# A minibinder against a Barnesiella protein kinase domain-containing protein

The surface that the binder covers on this Barnesiella protein kinase domain-containing protein has an exposed hydrophobic patch, a neighbouring spread of arginines and lysines, and a basic helix near the C-terminus. A 65-residue minibinder of three helices lies across it, with helices 1 and 3 at the patch and helix 2 against the basic helix.

Target sequence: MKLVLNPSYCQLRNFVQKLPISFPTLGDCIYKARNELRKFSYEGQWYVVKNYKVPLFINRIAYTFFRPSKASRAYEYALKLRSMGIETPAPVAYIELKSGGLLQHSFFVSENCSYPRMMREFEEGGIAGREDILEAFAAFTVGLHKKGVLHLDYSAGNILFDKQEEGIVFSIIDLNRMRFIPMTPKMCLANFNRFCRDESVVRYVVGVYARLRGWDEVTSIEEALRAHREFWTKIERKETLKRRRESSHSLK

Starting binder: MPDFSPEELSLIIEGLEYILDNPDVPDDEELAREALLDFYKELGVEVTDEMVEVVMEAFREDRNQ

The two are predicted to dock like this:
Amino acid sequence: MKLVLNPSYCQLRNFVQKLPISFPTLGDCIYKARNELRKFSYEGQWYVVKNYKVPLFINRIAYTFFRPSKASRAYEYALKLRSMGIETPAPVAYIELKSGGLLQHSFFVSENCSYPRMMREFEEGGIAGREDILEAFAAFTVGLHKKGVLHLDYSAGNILFDKQEEGIVFSIIDLNRMRFIPMTPKMCLANFNRFCRDESVVRYVVGVYARLRGWDEVTSIEEALRAHREFWTKIERKETLKRRRESSHSLK
Amino acid sequence: MPDFSPEELSLIIEGLEYILDNPDVPDDEELAREALLDFYKELGVEVTDEMVEVVMEAFREDRNQ
């Protein structure tokens, strides 16, 4: 077992060390698929733990070159974002478990984000009365892109926010697919492709975004909506093919 | 395994991680291939058909478990 613990959380060593054993039976499951996300309470505070399972194919090629685990990347990306003044839950630790010399699981531990709302709420109710949130979100995203930060899973469920007296604050989560590269206008505009299915919301956000960047609003919205329609058309085809496959297997 | 450079192997692994771990990527092979190509396009990288087939072979193998 390899454990990397953030020095600011040295008091959590005993909690973190036991996670490989306690994770399957303790904590509250938030999401489970190939990877599993659980929420843990420890000494009056909440922590989020993500358990990444390593695919067999990746283990077979790990002999040929070194590649950081998903948990170690999430930990380091969180540190980097925070050093750049971009809010994401504070990274606490990562753990790597090997069996037979091969990485089997890695765990990323972070503080829980207490922000009560997420951008997913814009899947319903339109824009009216919530323009201030969308304007603040556009400004937040300008900040990311100007710093060369590309979140490749920039979906509504990964963007949490809260209305505070000083303004609207955002925190981004799910850092597995981050890039730190110079961004072209096309890349920036395409980054709004999966954030919200409602085109009117995307149009509003990208309009504000373009004004803040000093870009032509009409052409910026056209490019963002082109990428948006391309993405959601493929999602709809996925849903259609899935229904056909399920009907075929469910034949009476 | 074909002779891939370290950079090509890194892109192969990134593509595979994307299609296996992203909940928006379907289990259907044709849709997963399209998602993989879009992923590389979003990154601004070009990949060969050989690299794509290695990823898709690994995807098929993993799905059959």

The patch comprises target P55, F57, I58, I61 and F65, bordered by R34, R67, K70 and R73, while the basic helix presents residues from E230 to R245. All structures and changes in binding described here are computed predictions, not measurements. Each round makes one or two swaps in the current lead, the best binder so far.

## The hydrophobic patch and the salt bridges around it

The first round tests L16→P/E34→R. Binder L16 rests on target F57, and binder E34 forms a salt bridge with target R237. Computed binding goes down sharply, and the variant has no reliable pose. Proline probably disrupts helix 1, while arginine brings like charges together.

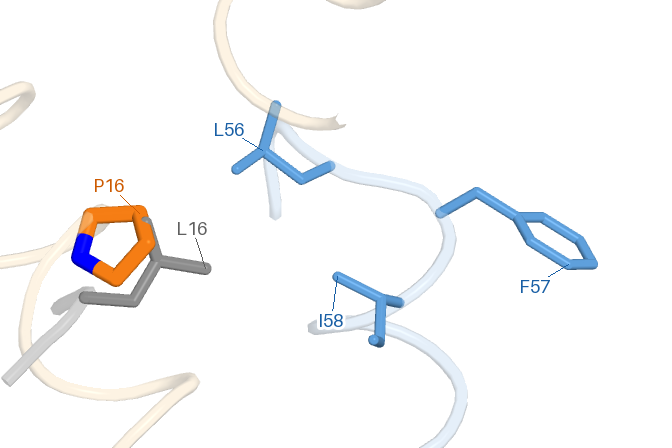
Binder L16→P beside target L56, F57 and I58, with the old side chain in gray, the new one in orange and target residues in blue. Throughout, dashed lines are the polar contacts of just the one model drawn; only those that persist from model to model count as bonds in the text.

In M1→D/D62→I, the binder exchanges a methionine lying on target F57 and I61 and an aspartate paired with target R34. The variant underperforms in silico, and its placement is uncertain. Either a charge against the patch or the loss of a salt bridge could be responsible.

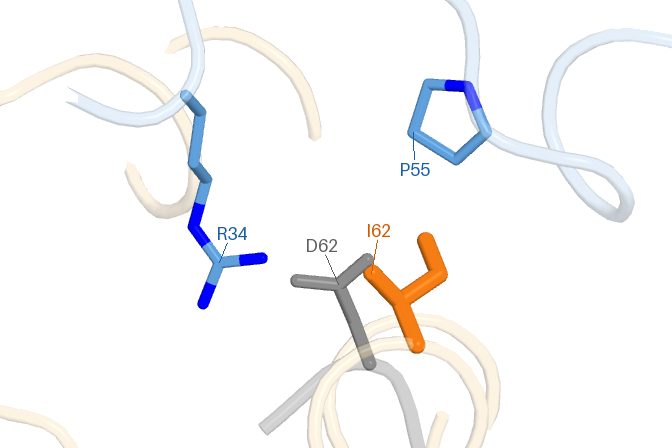
Binder D62→I with target R34 and P55.

The next pair is D21→L/A58→V. Binder D21 bridges to target R34 and K70, and binder A58 touches target F57. Predicted affinity is lower, with no dependable contacts to inspect. Leucine cannot replace the salt bridges, a plausible cost, although the valine's share is unknown.

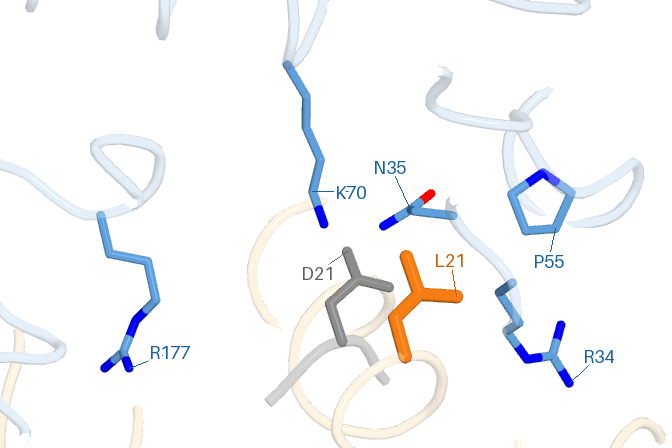
Binder D21→L among target R34, N35 and K70.

L9→I/V25→I alters a leucine that contacts target F65 and a loop valine that grazes target K238. Computed binding is about the same, so the starting design remains the current lead. Binder I9 still meets F65 and I25 makes no steady contact, suggesting that both sites accept a similar aliphatic side chain.

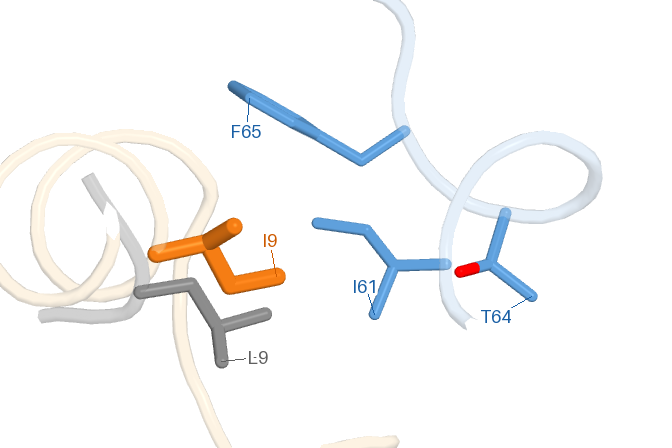
Binder L9→I near target I61, T64 and F65.

E34→R is then tested alone, replacing the binder's partner for target R237. The variant is predicted to bind more weakly and cannot be placed with confidence. This swap is therefore harmful by itself, probably because attraction becomes repulsion. The larger loss in the first round implies a further cost from the proline.

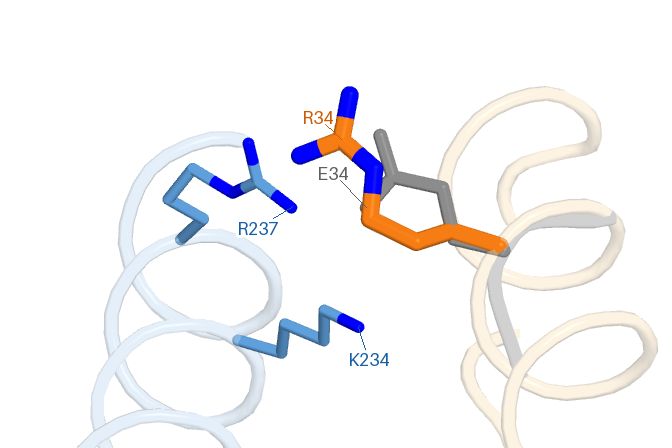
Binder E34→R, laid onto the earlier design's pose, beside target K234 and R237.

## The face of helix 1 and its neighbours

Binder E17 forms salt bridges with target R67 and R73 and lies against I58 and K70. E17→Y/A58→T replaces it along with the alanine on target F57. Computed binding goes down, and no clear pose emerges. A neutral ring is presumably a poor substitute for a carboxylate between two arginines, though threonine may contribute.

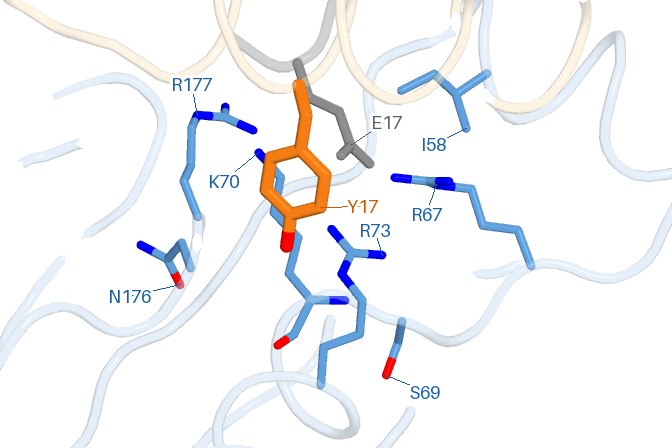
Binder E17→Y, overlaid on the earlier pose, among target R67, K70 and R73.

E17→W/L20→Y changes the same glutamate together with the binder leucine that sits on target P55. This pair also underperforms in silico, leaving the contacts unresolved. Both aromatic replacements remove the charge at position 17, which suggests a common cause, but neither is tested alone.

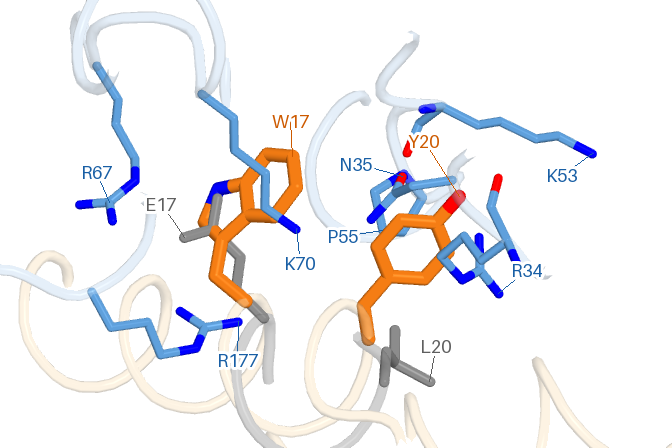
Binder E17→W/L20→Y, overlaid on the earlier pose, near target R34, P55, R67 and K70.

The single swap I13→R affects a binder residue nestled among target I58, I61, F65 and R67. Predicted affinity is lower, and the binding geometry is uncertain. Arginine would put a positive charge into a largely nonpolar site beside R67, which probably explains the loss.

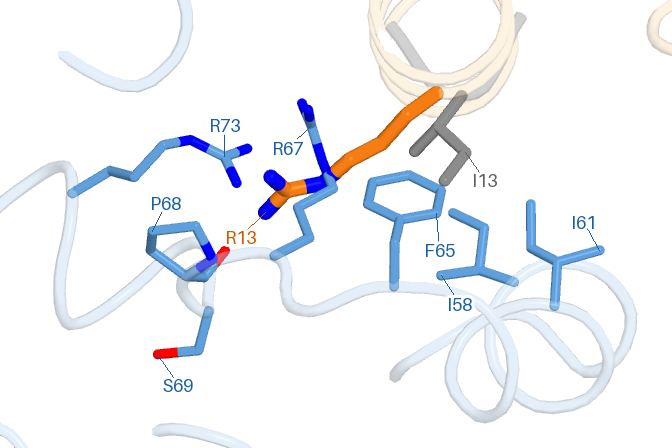
Binder I13→R, set on the earlier pose, among target I58, I61, F65 and R67.

In L43→F/A58→K, the original leucine contacts target L152 and R179, and the alanine contacts target F57. Predicted affinity is essentially unchanged, and the pair is not kept. Both new residues retain those partners, and binder F43 adds a backbone hydrogen bond to R179. Elsewhere, binder E14 switches from target R179 to R67, while binder I13 and V54 lose contact with target F65 and F57, respectively. Gains and losses may cancel.

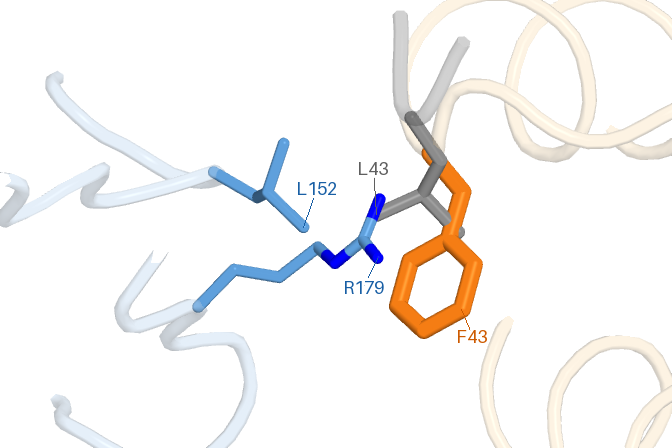
Binder L43→F against target L152 and R179.

L9→Y/L20→M replaces the binder leucines on target F65 and P55. The variant is predicted to bind more weakly. With no trustworthy pose, the contacts cannot explain the result or assign it to either swap.

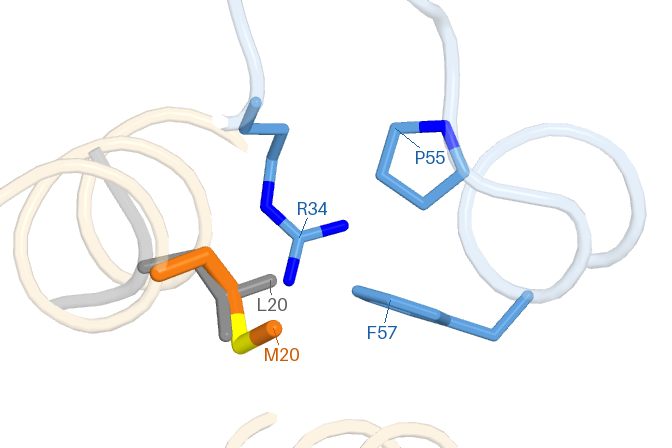
Binder L20→M beside target R34, P55 and F57.

E14→D/L20→W shortens the binder acid paired with target R179 and enlarges the residue on target P55. Computed binding holds level, and the current lead stays. Binder D14 bridges to both R67 and R179, while W20 spreads over target R34, P55 and F57 and makes a backbone hydrogen bond to R34. Position 20 evidently has room for a large ring, but binder I13 and E17 lose contact with target I58, perhaps offsetting the gains.

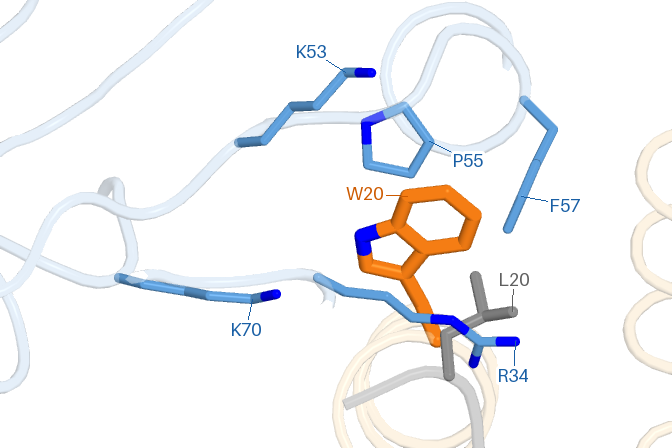
Binder L20→W with target R34, P55 and F57.

## The basic helix and the patch together

D27→T/D38→Q removes two binder acids. D27 only brushes target R245, whereas D38 forms a salt bridge with target K234 close to the like-charged E230. The variant underperforms in silico and has no well-defined pose. Losing negative charge opposite the basic helix may outweigh any relief of repulsion from E230.

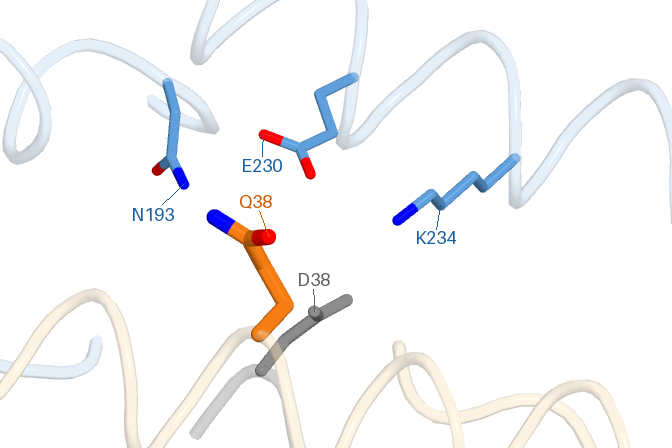
Binder D38→Q near target N193, E230 and K234.

With L16→Y/E34→Y, tyrosines replace the binder's contacts to target F57 and R237. Predicted affinity is lower, and the new contacts cannot be established. Loss of the salt bridge would fit the result for E34→R, although crowding at position 16 is also possible.

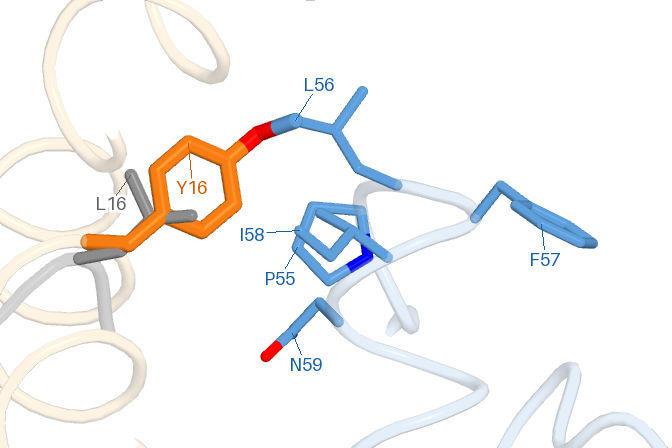
Binder L16→Y beside target P55, F57 and I58.

I13→F/E34→Y combines the same swap opposite target R237 with a change to the isoleucine among target I58, I61, F65 and R67. Computed binding goes down, again without a reliable pose. The ring may fit the patch poorly, but the missing glutamate could account for the result alone.

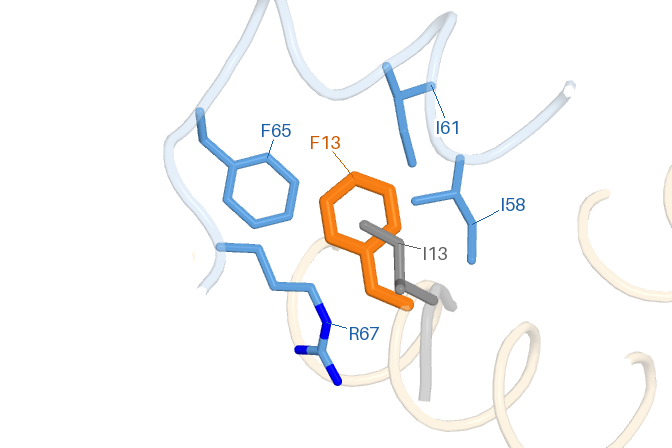
Binder I13→F, laid onto the earlier pose, among target I58, I61, F65 and R67.

M1→L/D27→Y changes two binder loop residues, one lying on target F57 and I61 and the other just reaching target R245. The variant is predicted to bind far more weakly, and its placement is unresolved. The modest original contacts do not explain so large a loss.

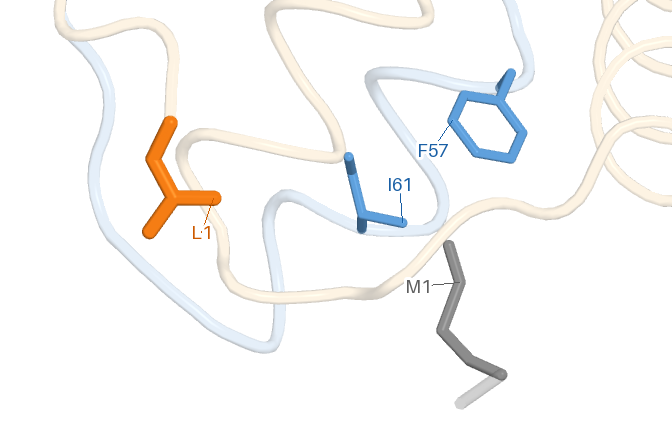
Binder M1→L, overlaid on the earlier pose, beside target F57 and I61.

## The edges of the patch and the basic helix

D62→E adds one methylene to the binder acid paired with target R34. The variant outperforms the starting design in silico and becomes the current lead. E62 keeps the salt bridge, packs against target R34 and P55, and hydrogen-bonds to the backbone of target L56. The extra reach probably allows these contacts without sacrificing charge. Farther away, binder P6 meets target F65 and binder D38 pairs with target K238, while binder E17 and L43 lose their packing against target I58 and R179.

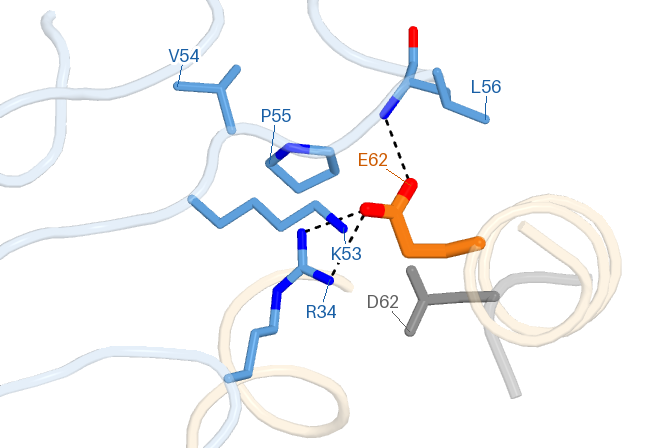
Binder D62→E with target R34, P55 and L56.

On that background comes I12→M/A35→S. Binder I12 rests on target F57, and A35 lightly touches target K238. Predicted affinity is higher, and both swaps are carried forward. M12 now only skims F57 and S35 remains marginal, so their own contacts do not explain the gain. It may be indirect, since binder L9 picks up target I61 and binder P26 settles against K238.

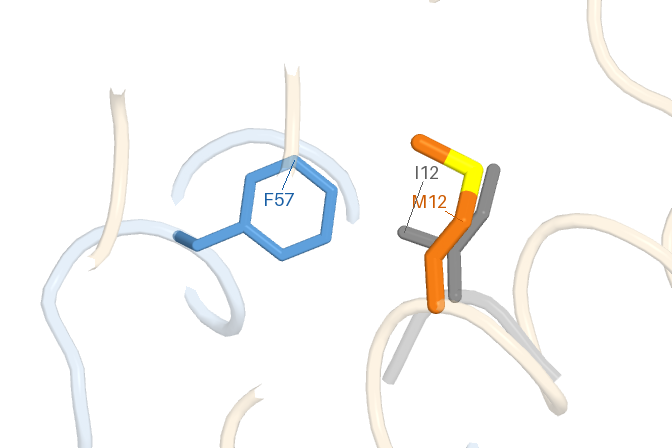
Binder I12→M beside target F57.

D24→L/K41→E changes a binder aspartate at the fringe of target F231 and I235, and a lysine barely in contact with target E230 and K234. Computed binding goes up, and the pair joins the current lead. L24 packs against F231 and I235, while E41 forms a salt bridge with K234 despite the nearby E230. Both plausibly match their surroundings better, but their contributions cannot be separated.

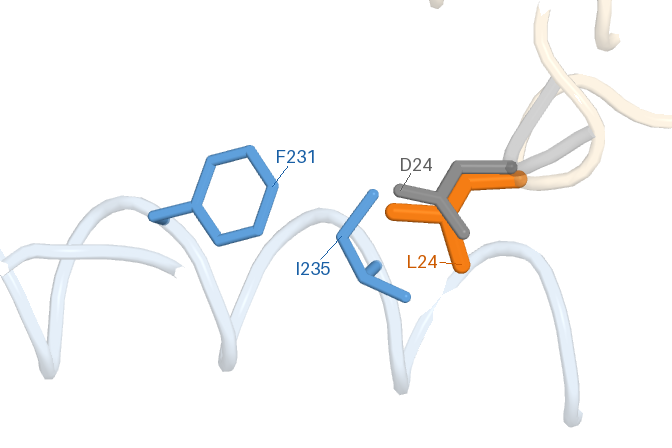
Binder D24→L against target F231 and I235.

## The whole interface

The best design carries I12→M/D24→L/A35→S/K41→E/D62→E. It is predicted to bind far more tightly than the starting binder, with a confidently modelled interface.

Final binder: MPDFSPEELSLMIEGLEYILDNPLVPDDEELARESLLDFYEELGVEVTDEMVEVVMEAFREERNQ

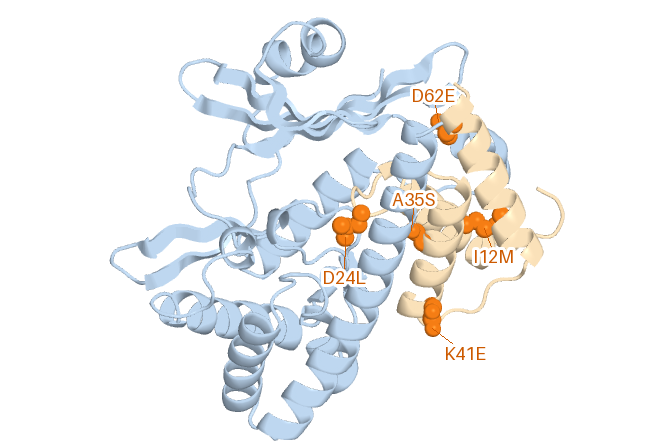
The final complex, with the target in pale blue, the binder in pale orange and side chains that differ from the start as orange spheres.

The predictions favor a nonpolar face surrounded by acids. Binder L9, I13, L16 and L20 cover the patch from target P55 to F65, with binder M1, V54 and A58 also meeting F57. Around it, binder E17 pairs with target R67 and R73, and binder D21 with target R34 and K70. At binder position 62, glutamate is preferred to aspartate, the only gain traced to a single swap.

Along the basic helix, the favored design sets binder E34, D38 and E41 against target R237, K238 and K234, and binder L24 against the nonpolar F231 and I235. The predictions argue most directly against arginine at binder positions 13 and 34. On the less certain evidence of paired swaps, they also discourage proline within helix 1, replacing M1, and removing the acids at positions 17, 21, 27, 38 and 62. Added bulk at positions 20, 43 and 58 can be accommodated in some combinations, but brings no predicted gain in binding.